# Recognition of a ketosteroid isomerase homolog by a helical minibinder

The starting design was a 63-residue minibinder set against a bacterial ketosteroid isomerase homolog.

Target sequence: MKSDDLDSAIEQSHAALSAILKGDPSLYKALYSHTEDVTLGNPFGPYARGRKQVEATLEGAASHYRDGEGTGVELVAKYVSDGLACVVEVERGRTKVGGAEELVAVAVRVTSLFRLEQGAWKLVHRHADPITTPRPASSVISR

Starting binder: SKYSDEDREEVLERALKKAKEAGNEGAILLVKNMKKNPEYAQKQMDKFDTKEDIIKDIMSFGF

Structure prediction before any mutation:
């Protein structure tokens, strides 16, 4: 029953991916909950915690992308219970990074948590990492 | 602008070193591209009050 509404939120997250790769964070900001317990783990840095930090992180990330789009999303798993859903995906796109004119392909593994809030599924956590191909075990060494 | 050419070169070299030490390939690419486009780099740096905040932004960008 609630999975149909969740599928709409998942589609919104895919639209948000395409938008942020164009430099537009607005769809991600709209999908994220306004509660203070939200988190965002972008692939290259520490977690943002709280609506203000998450919003700033989305705006910062978006500012480095231009002329991009999502090119595909693979659903790996979806878990739904008691107004909380965990969605595991591989996201792919292409974009121009850091003022470059060249389009580059980008890919991340993503775990997203959605929470049902007053009849709407809102994003409360996103974790992304670039480990879409095998990495050497040495990549886990902390410095 | 808030930052000199020398400030920009320092920040980008500090960010590159940090990114290489962390294996942060996204930040390495971003720094490489910012070095090739100083006007873009300057515009992005001017959003921040400190060099440390610029480096944090570079190290944590993503989607």
């Amino acid at each position: 029953m609630k999975s149909d509404d969740l599928d709409s939120a998942i589609e919104q997250s895919h639209a948000a991916l395409s938008a942020i790769l164009k430099g537009d964070p607005s769809l991600y900001k709209a999908l994220y909950s306004h509660t203070e317990d939200v988190t965002l783990g972008n692939p290259f840095g520490p977690y943002a915690r709280g609506r203000k930090q998450v919003e700033a992180t989305l705006e910062g990330a978006a500012s480095h992308y231009r002329d991009g789009e999502g090119t595909g999303v693979e659903l790996v798993a979806k878990y739904v219970s008691d107004g909380l859903a965990c969605v595991v995906e591989v996201e792919r796109g292409r974009t121009k990074v850091g003022g470059a004119e060249e389009l580059v392909a980008v890919a991340v593994r993503v775990t997203s948590l959605f929470r049902l809030e007053q009849g709407a599924w809102k994003l409360v956590h996103r974790h992304a990492d670039p480990i879409t191909t095998p990495r050497p075990a040495s990549s886990v060494i902390s410095r | 602008s808030k930052y000199s050419d020398e400030d920009r070169e320092e920040v980008l070299e500090r960010a590159l070193k940090k990114a290489k030490e962390a294996g942060n390939e996204g930040a390495i690419l971003l720094v490489k591209n910012m070095k090739k486009n100083p006007e873009y780099a300057q515009k992005q740096m001017d959003k921040f009050d400190t060099k440390e905040d610029i480096i944090k932004d570079i190290m944590s960008f993503g989607f």

All structures and outcomes described here were computed, and none was tested in the laboratory.

The binder gathered around the helical target residue H64, hydrogen-bonding to it through Y40 and D57 and touching it with L30, Q44 and F61. Binder residues L29, N33, N37 and Y40 lay along target V97 to A100, where a strand runs into a loop. The binder's N24 met another loop at target F44, while its terminal F63 rested among target L17, L21, Y65, V106 and V108.

Each trial edited the best design so far, called the template. Residues belong to the binder unless marked as the target's.

## Trial 1: L29→Y and Q42→K

Once L29→Y and Q42→K were introduced, the predicted interaction strengthened. In helix 2, L29 had touched only target V97, whereas the longer tyrosine also reached target V104. Position 42 made no steady contact in either form, so wider coverage of these nonpolar strand residues was the likelier cause. Both edits entered the template.

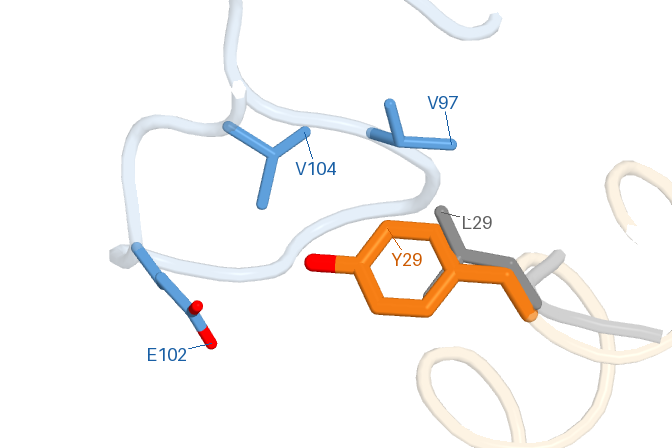
L29→Y beside target V97, E102 and V104, with the old side chain gray, the new one orange and target residues blue. Throughout, dashed lines are the polar contacts of just the one model drawn; the description keeps to bonds found in a majority of the models.

## Trial 2: L30→H, N33→W and M59→R

Versus the template, the variant with L30→H, N33→W and M59→R was predicted to be a far weaker binder. L30 had leaned on target H64, N33 had hydrogen-bonded to the backbone of target V97, and M59 had grazed target F44 and G45. The variant could not be placed reliably, leaving crowding by tryptophan as one possibility among several.

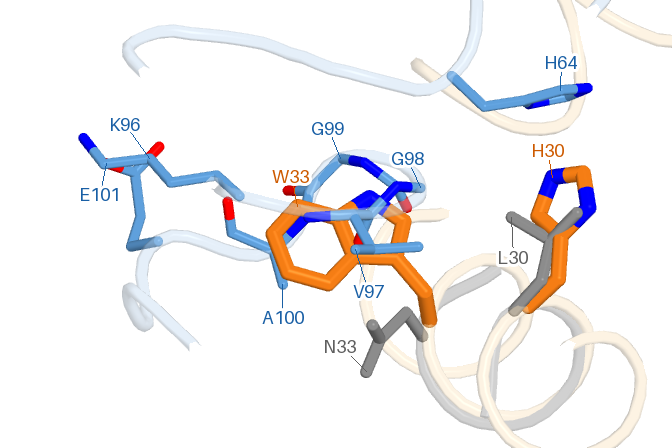
N33→W and L30→H, overlaid on the template's pose, near target H64 and V97 to A100.

## Trial 3: N33→M, Q44→L and F63→Q

Computed binding strength with N33→M, Q44→L and F63→Q was far below the template's, and no dependable pose emerged. Methionine lacked the hydrogen-bonding amide of N33, leucine altered a neighbor of target H64, and glutamine offered a polar group to the largely hydrophobic site of F63. Any of these could have contributed.

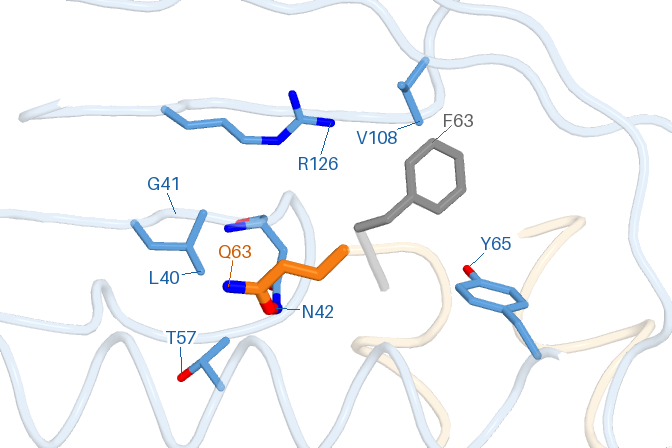
F63→Q with target L40, N42, Y65, V108 and R126.

## Trial 4: L30→S, F61→W and F63→D

Combining L30→S, F61→W and F63→D led to a large loss of predicted affinity. The binding geometry became uncertain. Serine shortened a side chain that had reached target H64, and tryptophan enlarged a ring fitted among target F44, H64, Y65 and V97. Aspartate would probably have been costly to bury where F63 had sat.

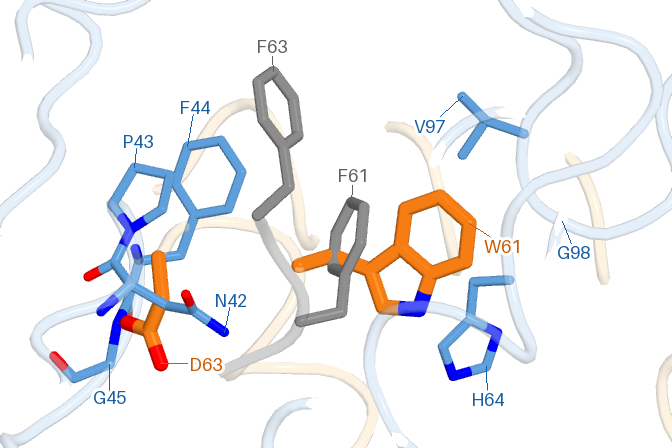
F63→D and F61→W, overlaid on the template's pose, near target N42, F44, H64 and V97.

## Trial 5: Q44→Y and M59→Q

There was reason to expect that Q44→Y and M59→Q made binding neither appreciably stronger nor weaker. Tyrosine in helix 3 lay against target H64 as glutamine had, and Q59 found no steady partner. The hydrogen bond from D57 to target H64 disappeared, along with some packing by F61 and F63, at no evident net cost. The template was retained.

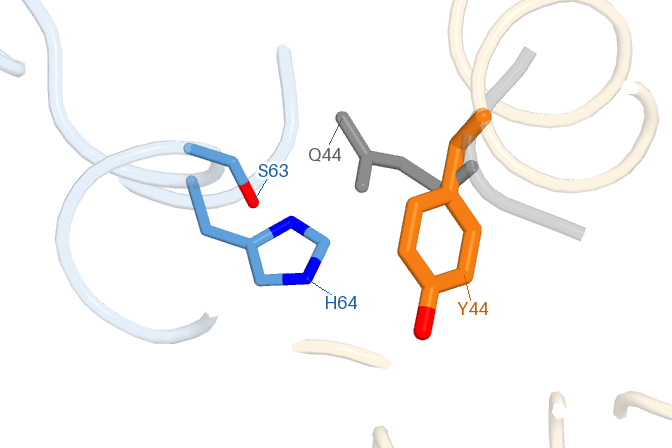
Q44→Y beside target S63 and H64.

## Trial 6: Y40→T and F63→D

With Y40→T and F63→D in place, the modelled interaction weakened sharply, and the binder had no convincing placement. From helix 3, Y40 had hydrogen-bonded to target H64 and the backbone of target S63, a span probably beyond threonine. Aspartate again replaced the terminal aromatic ring with a charge, so the two effects could not be separated.

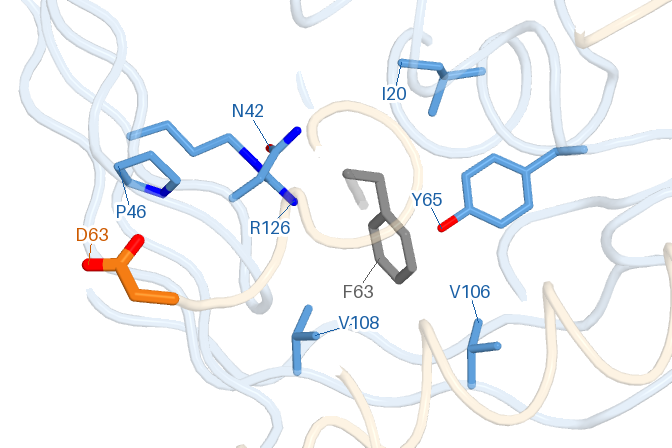
F63→D, overlaid on the template's pose, among target I20, Y65, V106, V108 and R126.

## Trial 7: N37→T, M59→I and G62→M

Against the template, the variant with N37→T, M59→I and G62→M was predicted to be the stronger binder. In the terminal loop, G62 had offered only a backbone hydrogen bond to target N42. Methionine lay across target N42, F44 and G45 and formed a main-chain hydrogen bond with target F44, plausibly explaining the gain. T37 exchanged a hydrogen bond to target G99 for packing, while I59 had no steady contact. All three edits were carried forward.

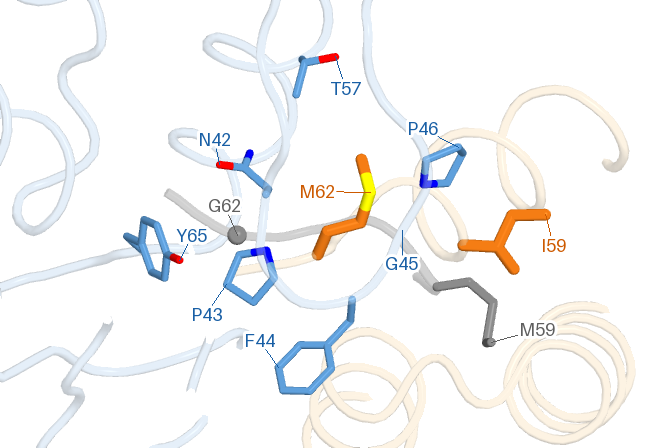
G62→M and M59→I beside target N42 to P46.

## Trial 8: I59→W and S60→G

Predicted binding strength with I59→W and S60→G was far higher than for the template. Neither of these helix 4 positions had held a steady contact. Now W59 packed against target F44 and hydrogen-bonded to its backbone, a dual role open to an indole, while the backbone of G60 bonded to target N42. Glycine may have eased the approach to this loop, although neither edit was tried alone. Both joined the template.

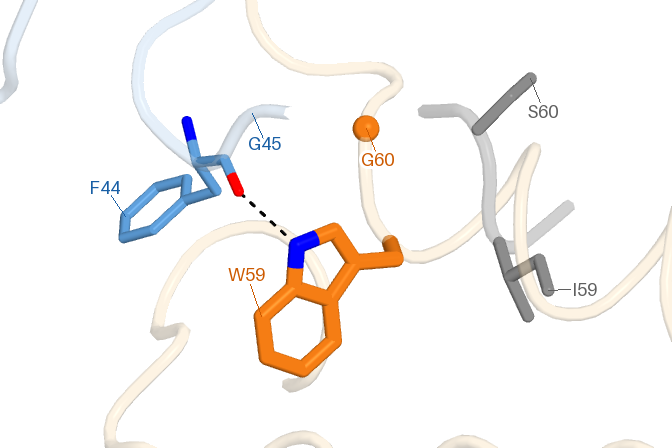
I59→W and S60→G beside target F44 and G45.

## Trial 9: G23→P and L30→D

The pair G23→P and L30→D brought a steep loss of predicted affinity. L30 had by now been touching both target H64 and V97, a setting probably ill suited to a carboxylate. Proline may also have distorted the binder loop near target F44. Without a trustworthy pose, both explanations remained tentative.

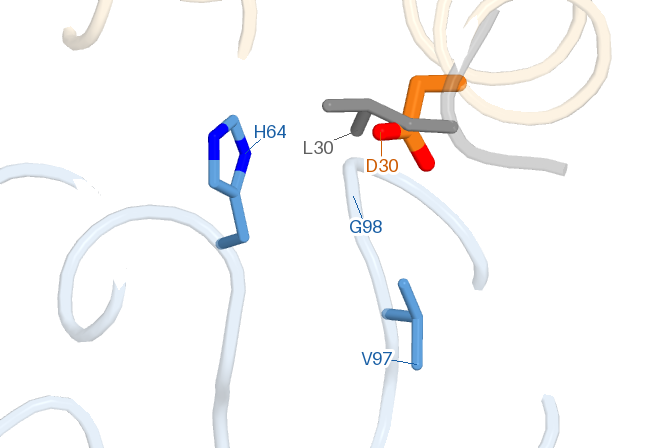
L30→D with target H64, V97 and G98.

## Trial 10: T37→N and M62→G

The reversions T37→N and M62→G were expected to make binding weaker. N37 recovered its hydrogen bond to the backbone of target G99. G62 kept the backbone bond to target N42 but gave up methionine's packing against target P43 and F44, and neighboring F63 lost touch with target L40 and L58. M62 may therefore have helped seat the terminal ring.

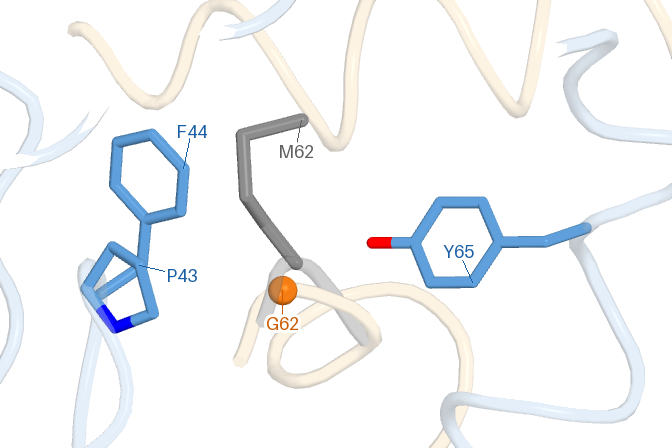
M62→G beside target P43, F44 and Y65.

## Trial 11: N24→H, E25→T and L30→F

Once N24→H, E25→T and L30→F were made, the computed interaction weakened greatly. H24 still touched target F44, and T25 lost only a glancing contact. F30 extended to target G98, but Y40 and Q44 ceased to pack against target H64. The larger ring may have gained its contact at their expense.

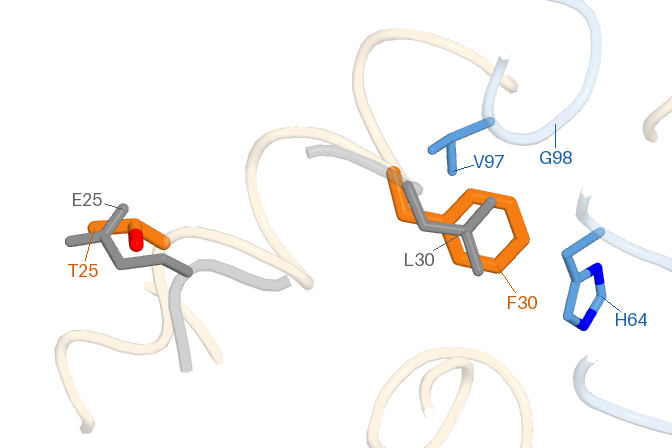
L30→F and E25→T with target H64, V97 and G98.

## Trial 12: N33→H and F63→R

Compared with the template, the variant with N33→H and F63→R was modelled as a much weaker binder, with no reliable pose. F63 had occupied a pocket whose lining included target L17, I20, Y28, L40 and L58, where a charged arginine would probably be poorly accommodated. Histidine may also have disrupted the hydrogen bond from position 33 to target V97.

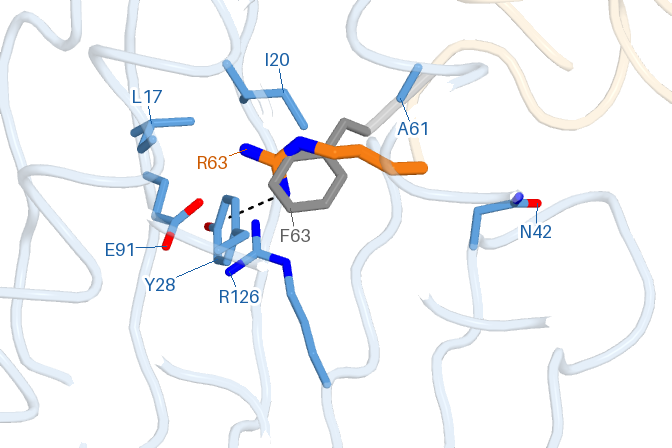
F63→R among target L17, I20, Y28, A61 and R126.

## Trial 13: Y29→F and M62→G

Modelled binding strength with Y29→F and M62→G fell far below the template's. F29 preserved the contacts with target V97 and V104, so these revealed no cost of removing the hydroxyl. G62 again shed the packing on target P43 and F44, and F63 again lost target L40 and L58. W59 also stopped packing against target F44, suggesting a looser binder C-terminus.

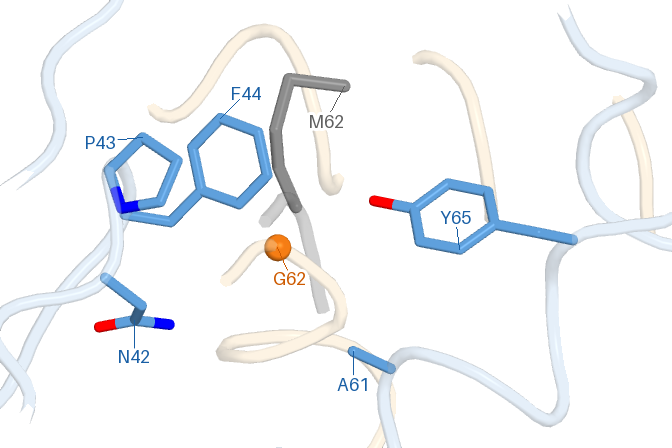
M62→G with target N42, P43, F44, A61 and Y65.

## Trial 14: G26→D and D57→N

Together, G26→D and D57→N gave a large predicted loss of affinity and left the pose unresolved. G26, in helix 2, had just brushed target F44 and may have had little room for a charged side chain. D57, in helix 4, had hydrogen-bonded to target H64, for which a neutral amide might be a poorer partner.

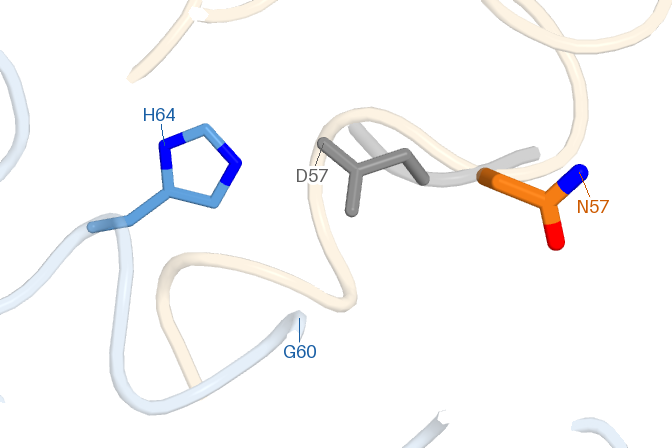
D57→N, overlaid on the template's pose, beside target G60 and H64.

## Trial 15: N24→A and Y40→H

There was reason to expect much weaker binding from N24→A and Y40→H. Alanine kept the contact with target F44. Histidine still hydrogen-bonded to target H64 but no longer packed against it or bonded to the backbone of target S63, suggesting that tyrosine's reach mattered. Farther away, F63 lost its contacts with target A61 and Y65.

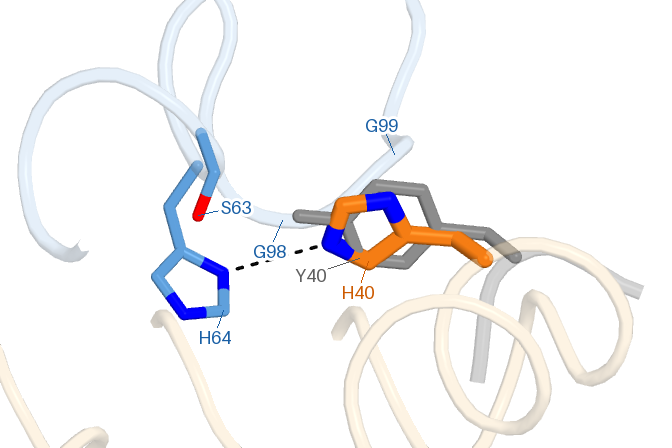
Y40→H with target S63, H64, G98 and G99.

## Trial 16: G26→M and L30→F

After G26→M and L30→F were introduced, the predicted interaction weakened markedly. Each added a contact, M26 with target V97 and F30 with target G98. However, Y40 lost its packing against target H64, and F61 lost target V97. Extra bulk on helix 2 seemed to displace existing interactions.

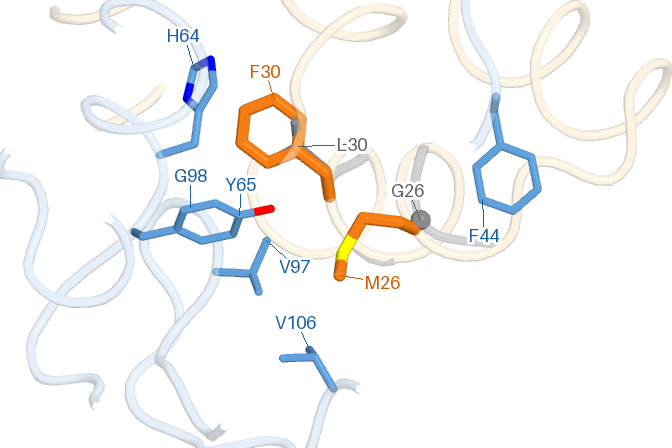
L30→F and G26→M with target F44, H64, V97 and G98.

## Trial 17: L30→F and N33→D

Versus the template, the variant with L30→F and N33→D was predicted to bind far more weakly and could not be positioned with confidence. Unlike asparagine, charged aspartate cannot donate a side-chain hydrogen bond, which may have broken the link to the backbone of target V97. Phenylalanine may again have crowded the area around target H64.

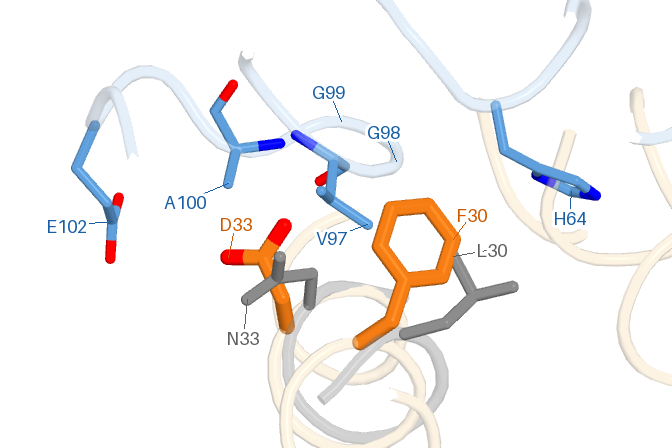
L30→F and N33→D, overlaid on the template's pose, near target H64, V97 to A100 and E102.

## Trial 18: Y40→L and F61→V

Computed binding strength with Y40→L and F61→V was far lower than for the template. Leucine lacked tyrosine's hydrogen bonds and only skimmed target G98 and G99. Valine still touched target H64 and made a backbone hydrogen bond to target Y65, but lost the ring's packing against target Y65 and V97. The smaller side chains apparently could not span these sites.

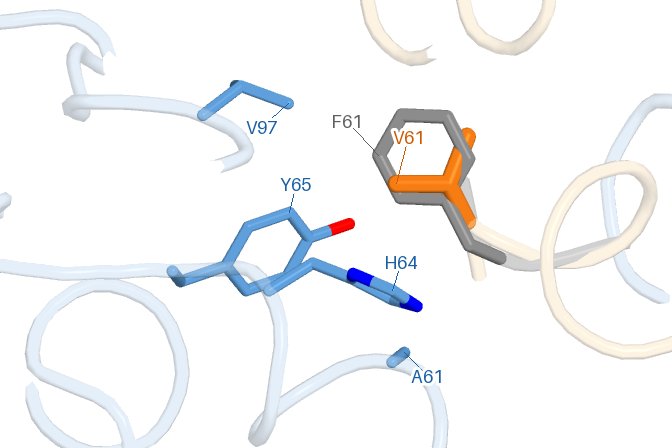
F61→V among target A61, H64, Y65 and V97.

## The final design and the target's preferences

The best design was the template established in trial 8, predicted to bind far more strongly than the start and modelled with a confident interface. It carried L29→Y, N37→T, Q42→K, M59→W, S60→G and G62→M.

Final binder: SKYSDEDREEVLERALKKAKEAGNEGAIYLVKNMKKTPEYAKKQMDKFDTKEDIIKDIWGFMF

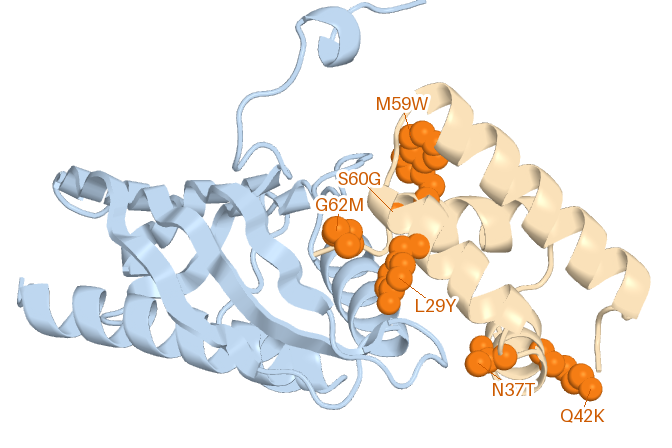
The final complex, with the target pale blue, the binder pale orange and side chains that differ from the start as orange spheres.

The predictions favored a binder whose C-terminus gripped the target loop from N42 to F44, through tryptophan at 59, glycine at 60 and methionine at 62, and placed F63 in the hydrophobic pocket. Around target H64 they favored a long, hydrogen-bonding Y40, an aromatic F61 and a moderately sized, nonpolar L30, with D57 as a polar partner. Along target V97 to V104, they favored tyrosine at 29 for packing and asparagine at 33 for backbone recognition.

Variants fared poorly in the predictions when they put polar or charged residues at 63, put polar or bulkier ones at 30, shortened residues 40, 61 or 62, or replaced N33, G23 or G26. Because edits always came in groups, these preferences were inferences, best supported where they recurred. An added contact was generally not favored when it came with lost packing around target H64 or in the terminal pocket.